# Minibinder design against the molybdenum cofactor carrier from Actinomycetes

Target sequence: MRRIHRVVSGGQSGADRAGLDAAVAAGVEYGGWCPAGGWAEDYPCAPGLLADYPGLREAPGSDPSLRTYLNVRDSHATLIIGDQGVRHGNWCSPGTDLTIRTAGALGRPLLRDSGDPAEVERWLSGLGYQLTLNVAGPRESEQPGLYERARVVLGALLGHS

Starting binder sequence: EKYSLESIFERFLKNFKEWEEWSKKKAKENGPNSSRDFIEYLETFLDLFAFFLFQLILYLLGF

Predicted starting complex, target first:
């Protein structure tokens, strides 16, 4: 019995993309809502992400806020990777802020990754099995190196499930 | 403000225009007369409208 049976994300560069790729590598189902047209910063033209990630579903609009809302709503839990070790204080990207507010309002568990895989494992162990995990975070352009960092975290996480 | 009433309405209007364009594209792909097209349009509009109401409720209650 797997703890995480499905990973969803918006497909954006960085943490989102790492979630999809880590799921594929681990033999875990992936999905999620992407912007209409399959847009990501490295996929500027339709069909965009859908050419390489046909398991994604287009939201009914290109607004990142819309697909962010839908991915939180349609998951059991949200893991945010990024922003934690890069800036001091309470700053977070606008997309991260929306994700946090949405999860809180909908009563969905949410964790902002500290870089400690054991913390993530403890958090998930309190949530149960057969989870759909939403992966969120900044774009790769906003935090260079995020994709690789997220792949390490998610590889460890999905390898134990 | 990104959570102002004005910004919530601006976001909805932008999303609605894109939903309208998406629905035209889908109608072209699926043909003109499909009950499945109507159900899909309704479901996707309701997702969009649910997001608008979600933001509005948070604005009115959760300052």

All structures and binding effects here are computed, so they are plausible estimates rather than measurements.

## 1. A50E

Carrying A50E, the binder is predicted to bind better than the starting design. On the binder's second helix, A50 only grazes target Y69. Glutamate packs against that tyrosine, hydrogen-bonds to it and forms a salt bridge with target R73, while binder W19 gains contact with target P60. The longer, acidic side chain probably helps by reaching polar partners that alanine cannot use. This candidate becomes the reference, the best design so far and the base for further mutations.

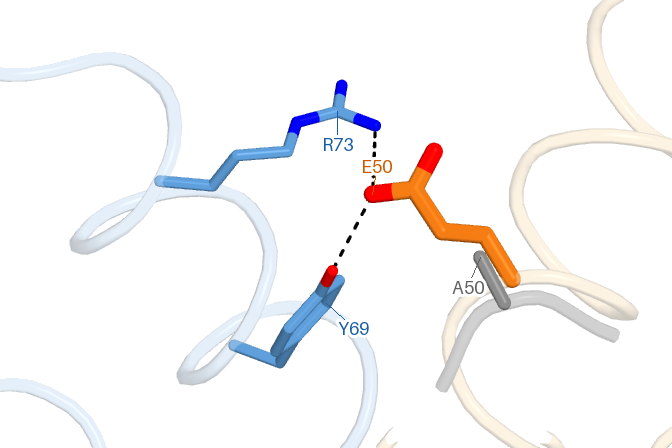
A50E beside target Y69 and R73, with the old side chain in gray, the new one in orange and target residues in blue. These views use one predicted model apiece and draw its polar contacts as dashes; the text goes by what most predictions agree on, which may be fewer bonds.

## 2. K25E + T44R + Q55S

K25E + T44R + Q55S raises the predicted affinity. Binder positions 25 (first helix) and 55 (second helix) have no stable target contact before or after. On the second helix, R44 keeps threonine's packing against target P60 and adds hydrogen bonds to the backbone of target E58 and A59, despite nearing the like charge of target R57.

Elsewhere, binder K2, Y3 and K14 gain contacts with target P94, D97 and S62, respectively. Binder R11 loses its hydrogen bond to target S65, and binder N15 loses its hold on target D63. Arginine is a plausible source of the gain, but this candidate does not isolate it. All three mutations carry forward.

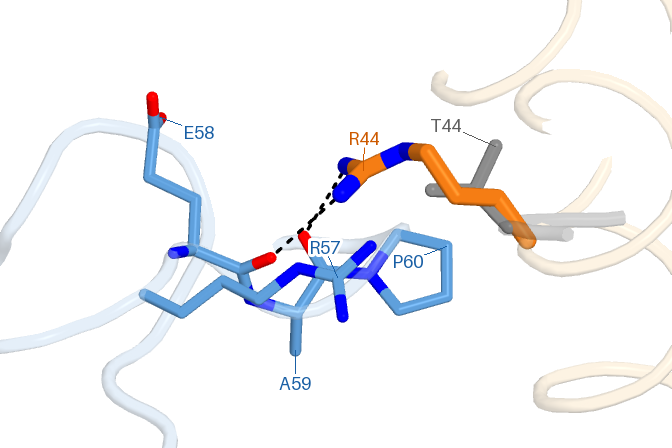
T44R with target R57, E58, A59 and P60.

## 3. W19N + S23R

Put simply, W19N + S23R is expected to make the binder stick more tightly. Both sit on the first helix, where position 19 only brushes target P60 and position 23 makes no lasting contact, before or after. Binder L48 gains packing against target L66, while binder R44 moves away from target R57 and loses its backbone hydrogen bonds to target E58 and A59. These shifts do not clearly explain the gain. The pair joins the reference.

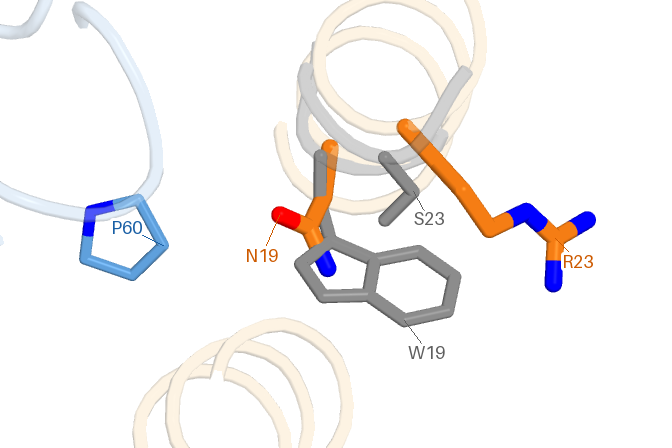
W19N + S23R with target P60.

## 4. F51L

With F51L, the modelled binding is looser than the reference's. On the binder's second helix, F51 lies against target S65, L66 and Y69, and leucine touches the same residues. The difference presumably lies in the fit, since a broad aromatic ring can cover this surface more fully than a smaller, branched side chain. F51 stays.

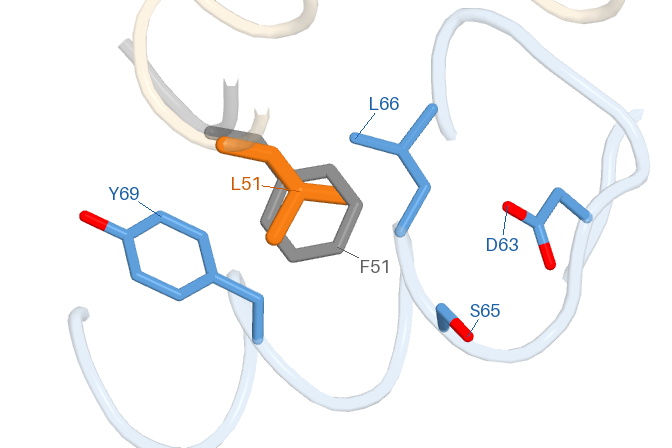
F51L with target D63, S65, L66 and Y69.

## 5. E29K

Carrying E29K, the binder is predicted to bind much like the reference. This reverses a charge on the first helix, but neither side chain has a stable contact with the target, which probably explains the indifference. The mutation is not kept.

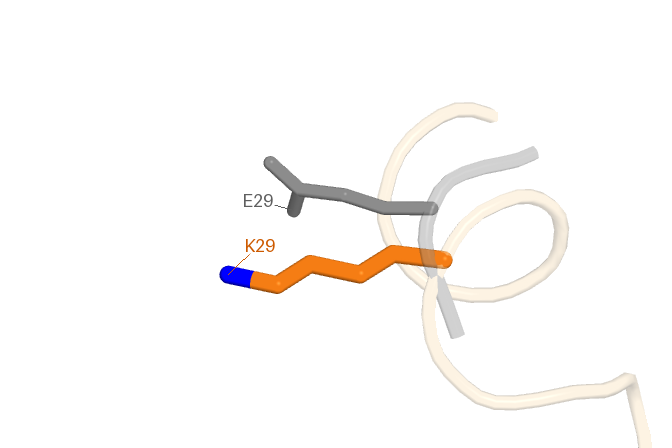
E29K, with no target residue near enough to draw.

## 6. K14V + D47Q

K14V + D47Q lowers the computed affinity. On the first helix, valine gives up K14's faint contact with target S62 and D63. On the second, D47 packs against target L70 and forms a salt bridge with target R73, whereas neutral glutamine rests against target W33 and P60 instead. Losing the charge pair is a likely cost, though the two mutations are not separated. Neither is kept.

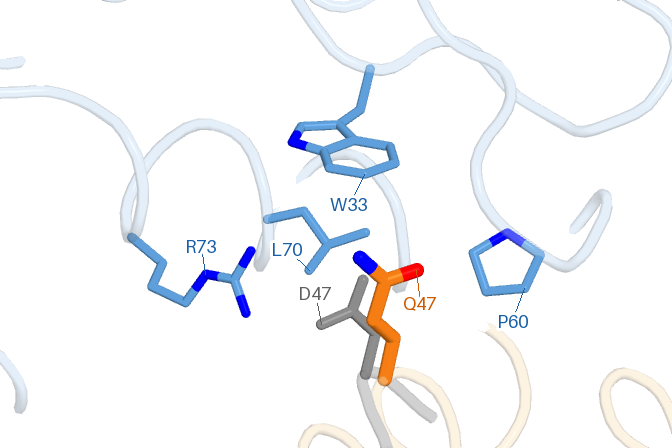
D47Q with target W33, P60, L70 and R73.

## 7. E43L + F63Y

E43L + F63Y should, by prediction, leave the binder sticking about as before. Leucine on the second helix loses E43's marginal contact with target R57. At the binder's C-terminus, F63 makes a backbone hydrogen bond to target R101, while tyrosine packs against target A105. These peripheral changes may be minor or may offset each other. The reference stands.

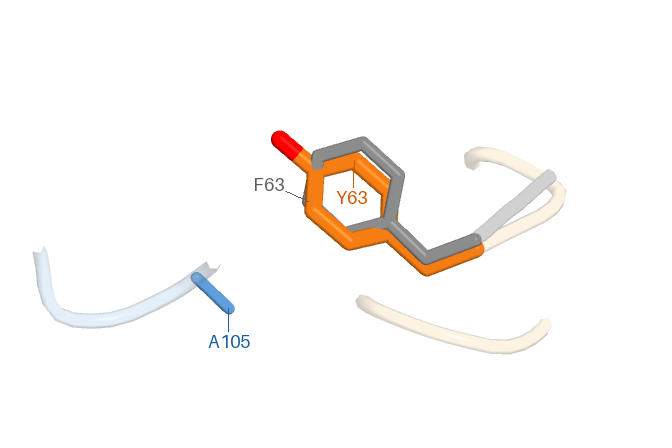
F63Y with target A105.

## 8. R44A

With R44A, the binder is predicted to hold the target far more loosely. In the reference, binder R44 both packs against target P60 and hydrogen-bonds to its backbone. Alanine keeps some packing but has no side-chain donor. This single mutation suggests that arginine's reach, its polar tip or both matter greatly at this target loop. R44 stays.

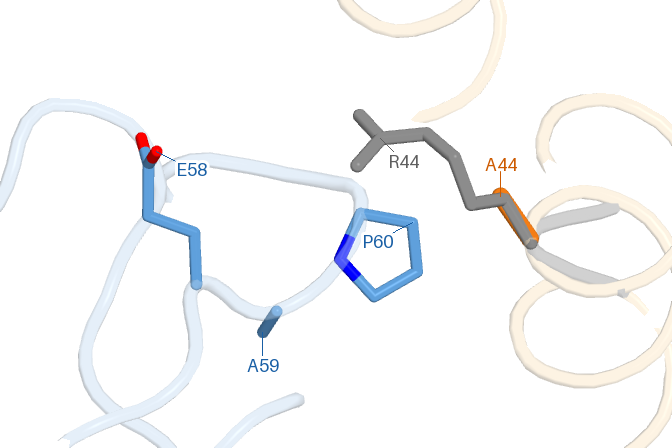
R44A with target E58, A59 and P60.

## 9. R44L

Carrying R44L, the binder is expected to bind far worse than the reference. Leucine packs against target W33 and P60 but cannot make arginine's hydrogen bond. Binder R11, N15 and N19 gain contacts with target S65, G61 and P60, respectively, while binder F63 loses its backbone bond to target R101. Taken with R44A, this suggests that hydrophobic bulk cannot replace a long, positively charged donor. The mutation is dropped.

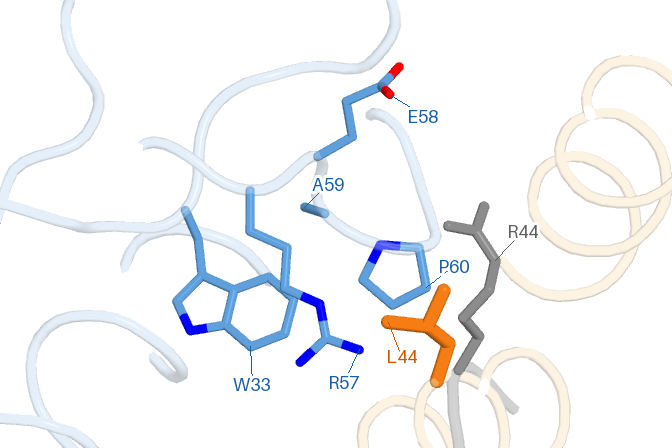
R44L with target W33, R57, E58, A59 and P60.

## 10. Y3L + A27I + K28A

Y3L + A27I + K28A leaves the predicted affinity about unchanged. In the binder's N-terminal loop, Y3 packs against target R101, which leucine barely reaches. Positions 27 and 28 on the first helix make no lasting target contact in either form. The tyrosine's packing therefore seems dispensable, at least in this combination. None of these carries forward.

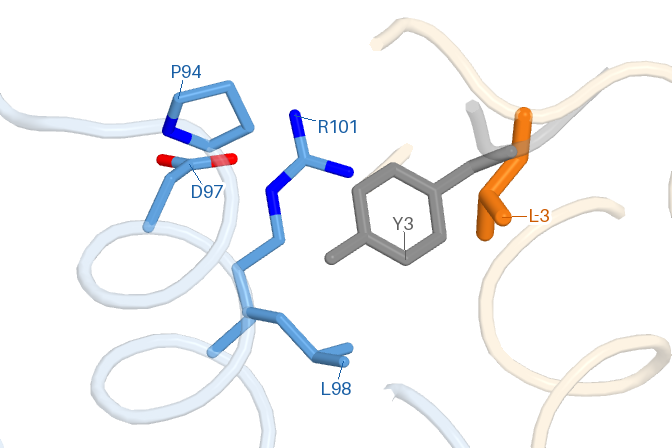
Y3L with target P94, D97, L98 and R101.

## 11. R11L + L48K + F51R

Put simply, R11L + L48K + F51R is predicted to make the binder stick far less tightly. In the reference, R11 on the first helix packs against target D63 and S65 and forms a salt bridge with that aspartate. On the second helix, L48 covers target P60 and L66, and F51 covers target S65, L66 and Y69.

The candidate has no reliable bound structure, so its contacts are unknown. Burying positive charges against a largely nonpolar patch is a plausible cause, but no single mutation can be blamed. The reference stands.

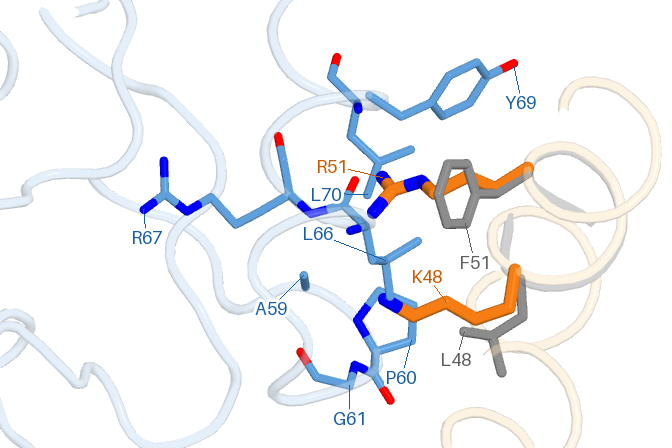
F51R and L48K laid onto the earlier design's pose, with target A59, P60, G61, L66, R67, Y69 and L70.

## 12. R11W + F51N

With R11W + F51N, computed binding is far looser than the reference's. Tryptophan removes the charge that pairs with target D63, and small, polar asparagine replaces the ring lying on target S65, L66 and Y69. Again, the binder cannot be placed with confidence. Losing the ring is a reasonable suspect given F51L, although the bulky tryptophan may contribute. Both are discarded.

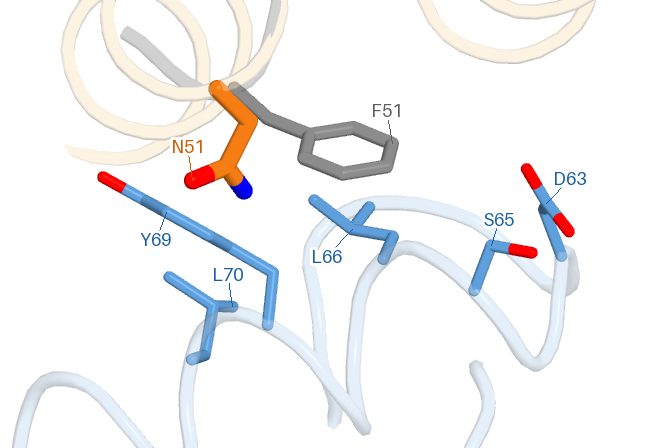
F51N laid onto the earlier design's pose, with target D63, S65, L66, Y69 and L70.

## 13. R11L + L48V

Carrying R11L + L48V, the binder is predicted to bind better than the reference. Binder L11 still packs against target D63, without arginine's salt bridge or its contact with target S65. Binder V48 keeps leucine's packing against target P60 but no longer reaches target L66.

The contacts do not explain the gain, and neither mutation is isolated. The result does suggest that the R11 salt bridge is dispensable, and that candidate 11 suffers mainly from its changes at 48 and 51. This candidate becomes the reference.

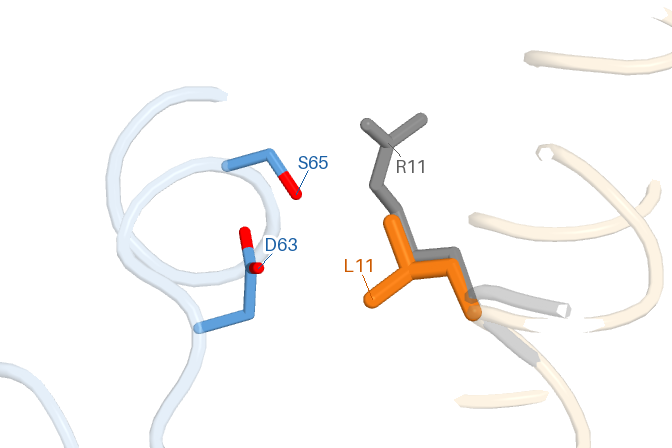
R11L with target D63 and S65.

## 14. L13R + P32A + N33G

L13R + P32A + N33G keeps the modelled affinity about the same. Binder position 13 is on the first helix, and 32 and 33 are in the loop between the helices. None engages the target steadily before or after, which fits the outcome. They are not kept.

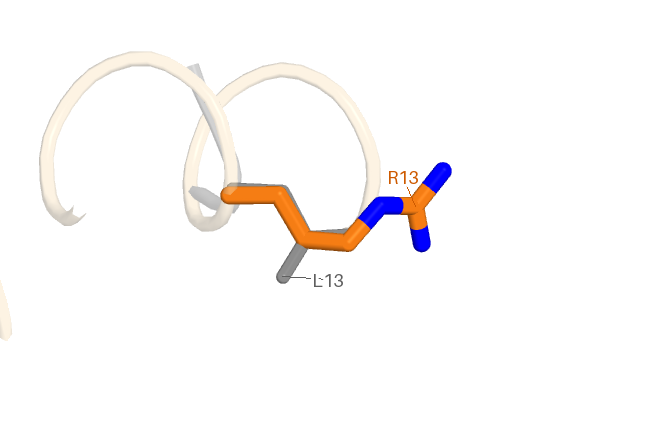
L13R, with no target residue near enough to draw.

## 15. K14E + F51K

K14E + F51K is expected to make the binder stick far less tightly. Binder K14 now forms a salt bridge with target D63, so glutamate would set like charges together. Lysine at 51 replaces the aromatic cover over target S65, L66 and Y69 with a flexible, charged chain. No dependable bound arrangement emerges, and either change could be responsible. The reference stands.

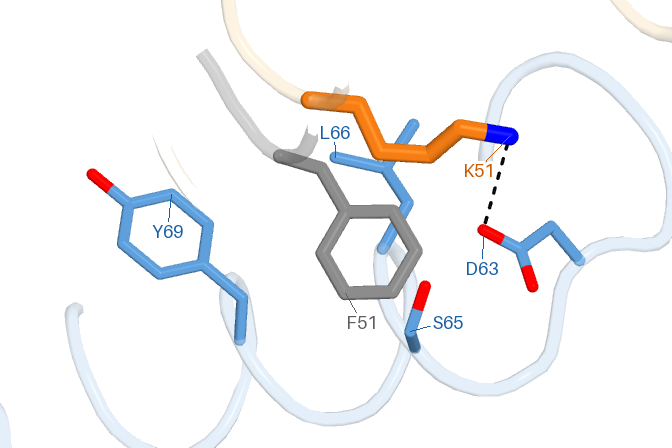
F51K with target D63, S65, L66 and Y69.

## 16. D47G + F63E

With D47G + F63E, the binder is predicted to hold the target more loosely. Glycine loses D47's packing against target L70 and its salt bridge with target R73, only grazing target L66, and may also destabilize the helix. Binder E63 barely meets target R101, giving up F63's backbone bond to it and the packing against target A105.

A new salt bridge between binder E43 and target R57 evidently does not compensate. As in candidate 6, the result points toward an acid at 47 without isolating it. Neither mutation is kept.

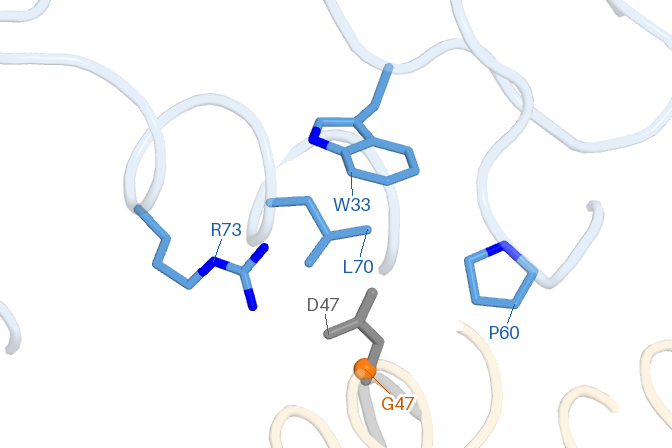
D47G with target W33, P60, L70 and R73.

## 17. N15L + K17R

Carrying N15L + K17R, the binder is expected to bind about like the reference. On the first helix, N15 lightly touches target P60, G61, D63 and L66, whereas leucine packs against target G61 and L66. Position 17 has no stable contact either way. The firmer packing brings no evident benefit, and the pair is not kept.

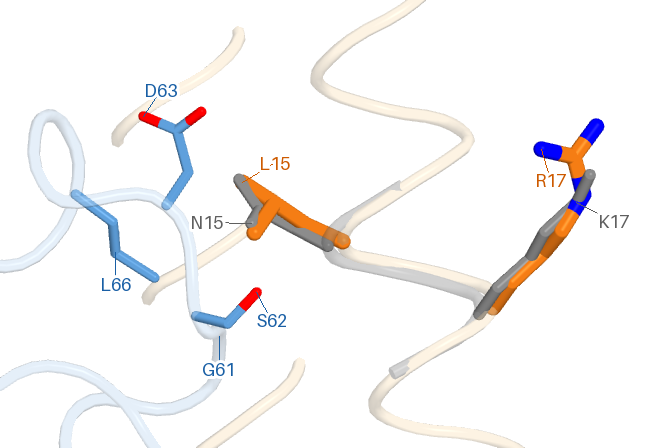
N15L + K17R with target G61, S62, D63 and L66.

## 18. E10R

E10R leaves the computed affinity essentially unchanged. Neither side chain at this first-helix position makes lasting contact with the target, so the reversed charge probably has little to act on. The reference stands.

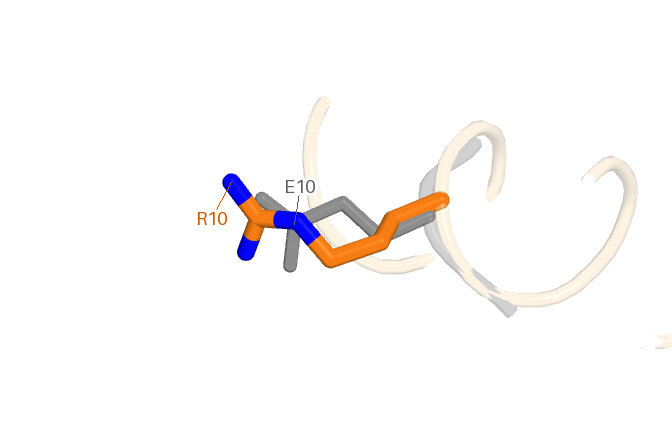
E10R, with no target residue near enough to draw.

## 19. I57R

Put simply, I57R is predicted to leave the binder sticking much as before. On the second helix, I57 has no stable target contact, while arginine hydrogen-bonds to the backbone of target A105. A bond at the edge of the interface may gain little over bonding to water. The mutation is not kept.

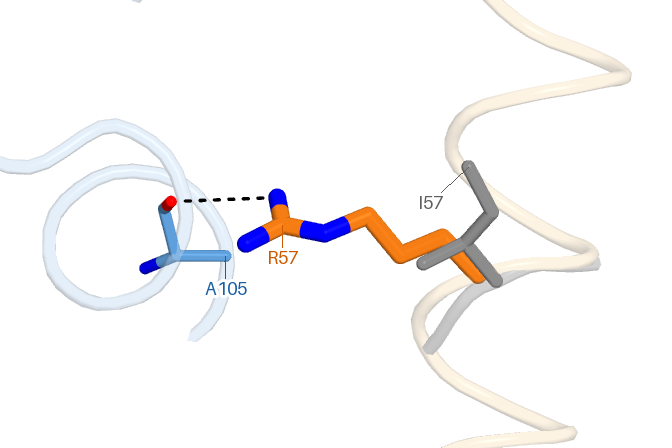
I57R with target A105.

## The final design

The best design is candidate 13, carrying R11L + W19N + S23R + K25E + T44R + L48V + A50E + Q55S. It is predicted to bind far better than the starting design, with a confidently modelled interface.

Final binder sequence: EKYSLESIFELFLKNFKENEEWRKEKAKENGPNSSRDFIEYLERFLDVFEFFLFSLILYLLGF

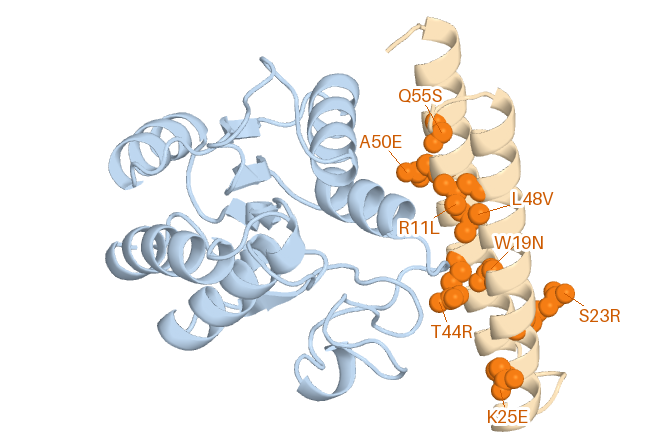
The whole final complex, with the target in pale blue, the binder in pale orange and side chains that differ from the start as orange spheres.

## What this target wants from a binder

The predictions favor a hydrophobic core on the binder's second helix, with charged residues alongside. Binder F51 covers target S65, L66 and Y69, and even leucine falls short there. Binder F54 extends the core over target Y69, T102, A105 and L106, though it is never varied. Nonpolar V48 packs against target P60.

Two charged features are favored. One is acid facing target R73: glutamate at binder position 50, which also bonds to target Y69, and probably aspartate at 47. The other is arginine at binder position 44, against target P60, although its backbone hydrogen bonds vary between models and are absent from the final one.

On the first helix, binder L11 and K14 meet target D63, and the unvaried E18 hydrogen-bonds to target S62. The terminal contacts, binder Y3 with target D97 and R101 and binder F63 with target R101 and A105, appear more forgiving.

The predictions argue against alanine or leucine at binder position 44 and against losing the ring at 51. On evidence from combined mutations only, they also disfavor charged or polar residues at 51, lysine at 48, and removing the charges at 14 and 47. Charge reversals away from the interface, and added contacts at its edge, bring little predicted benefit.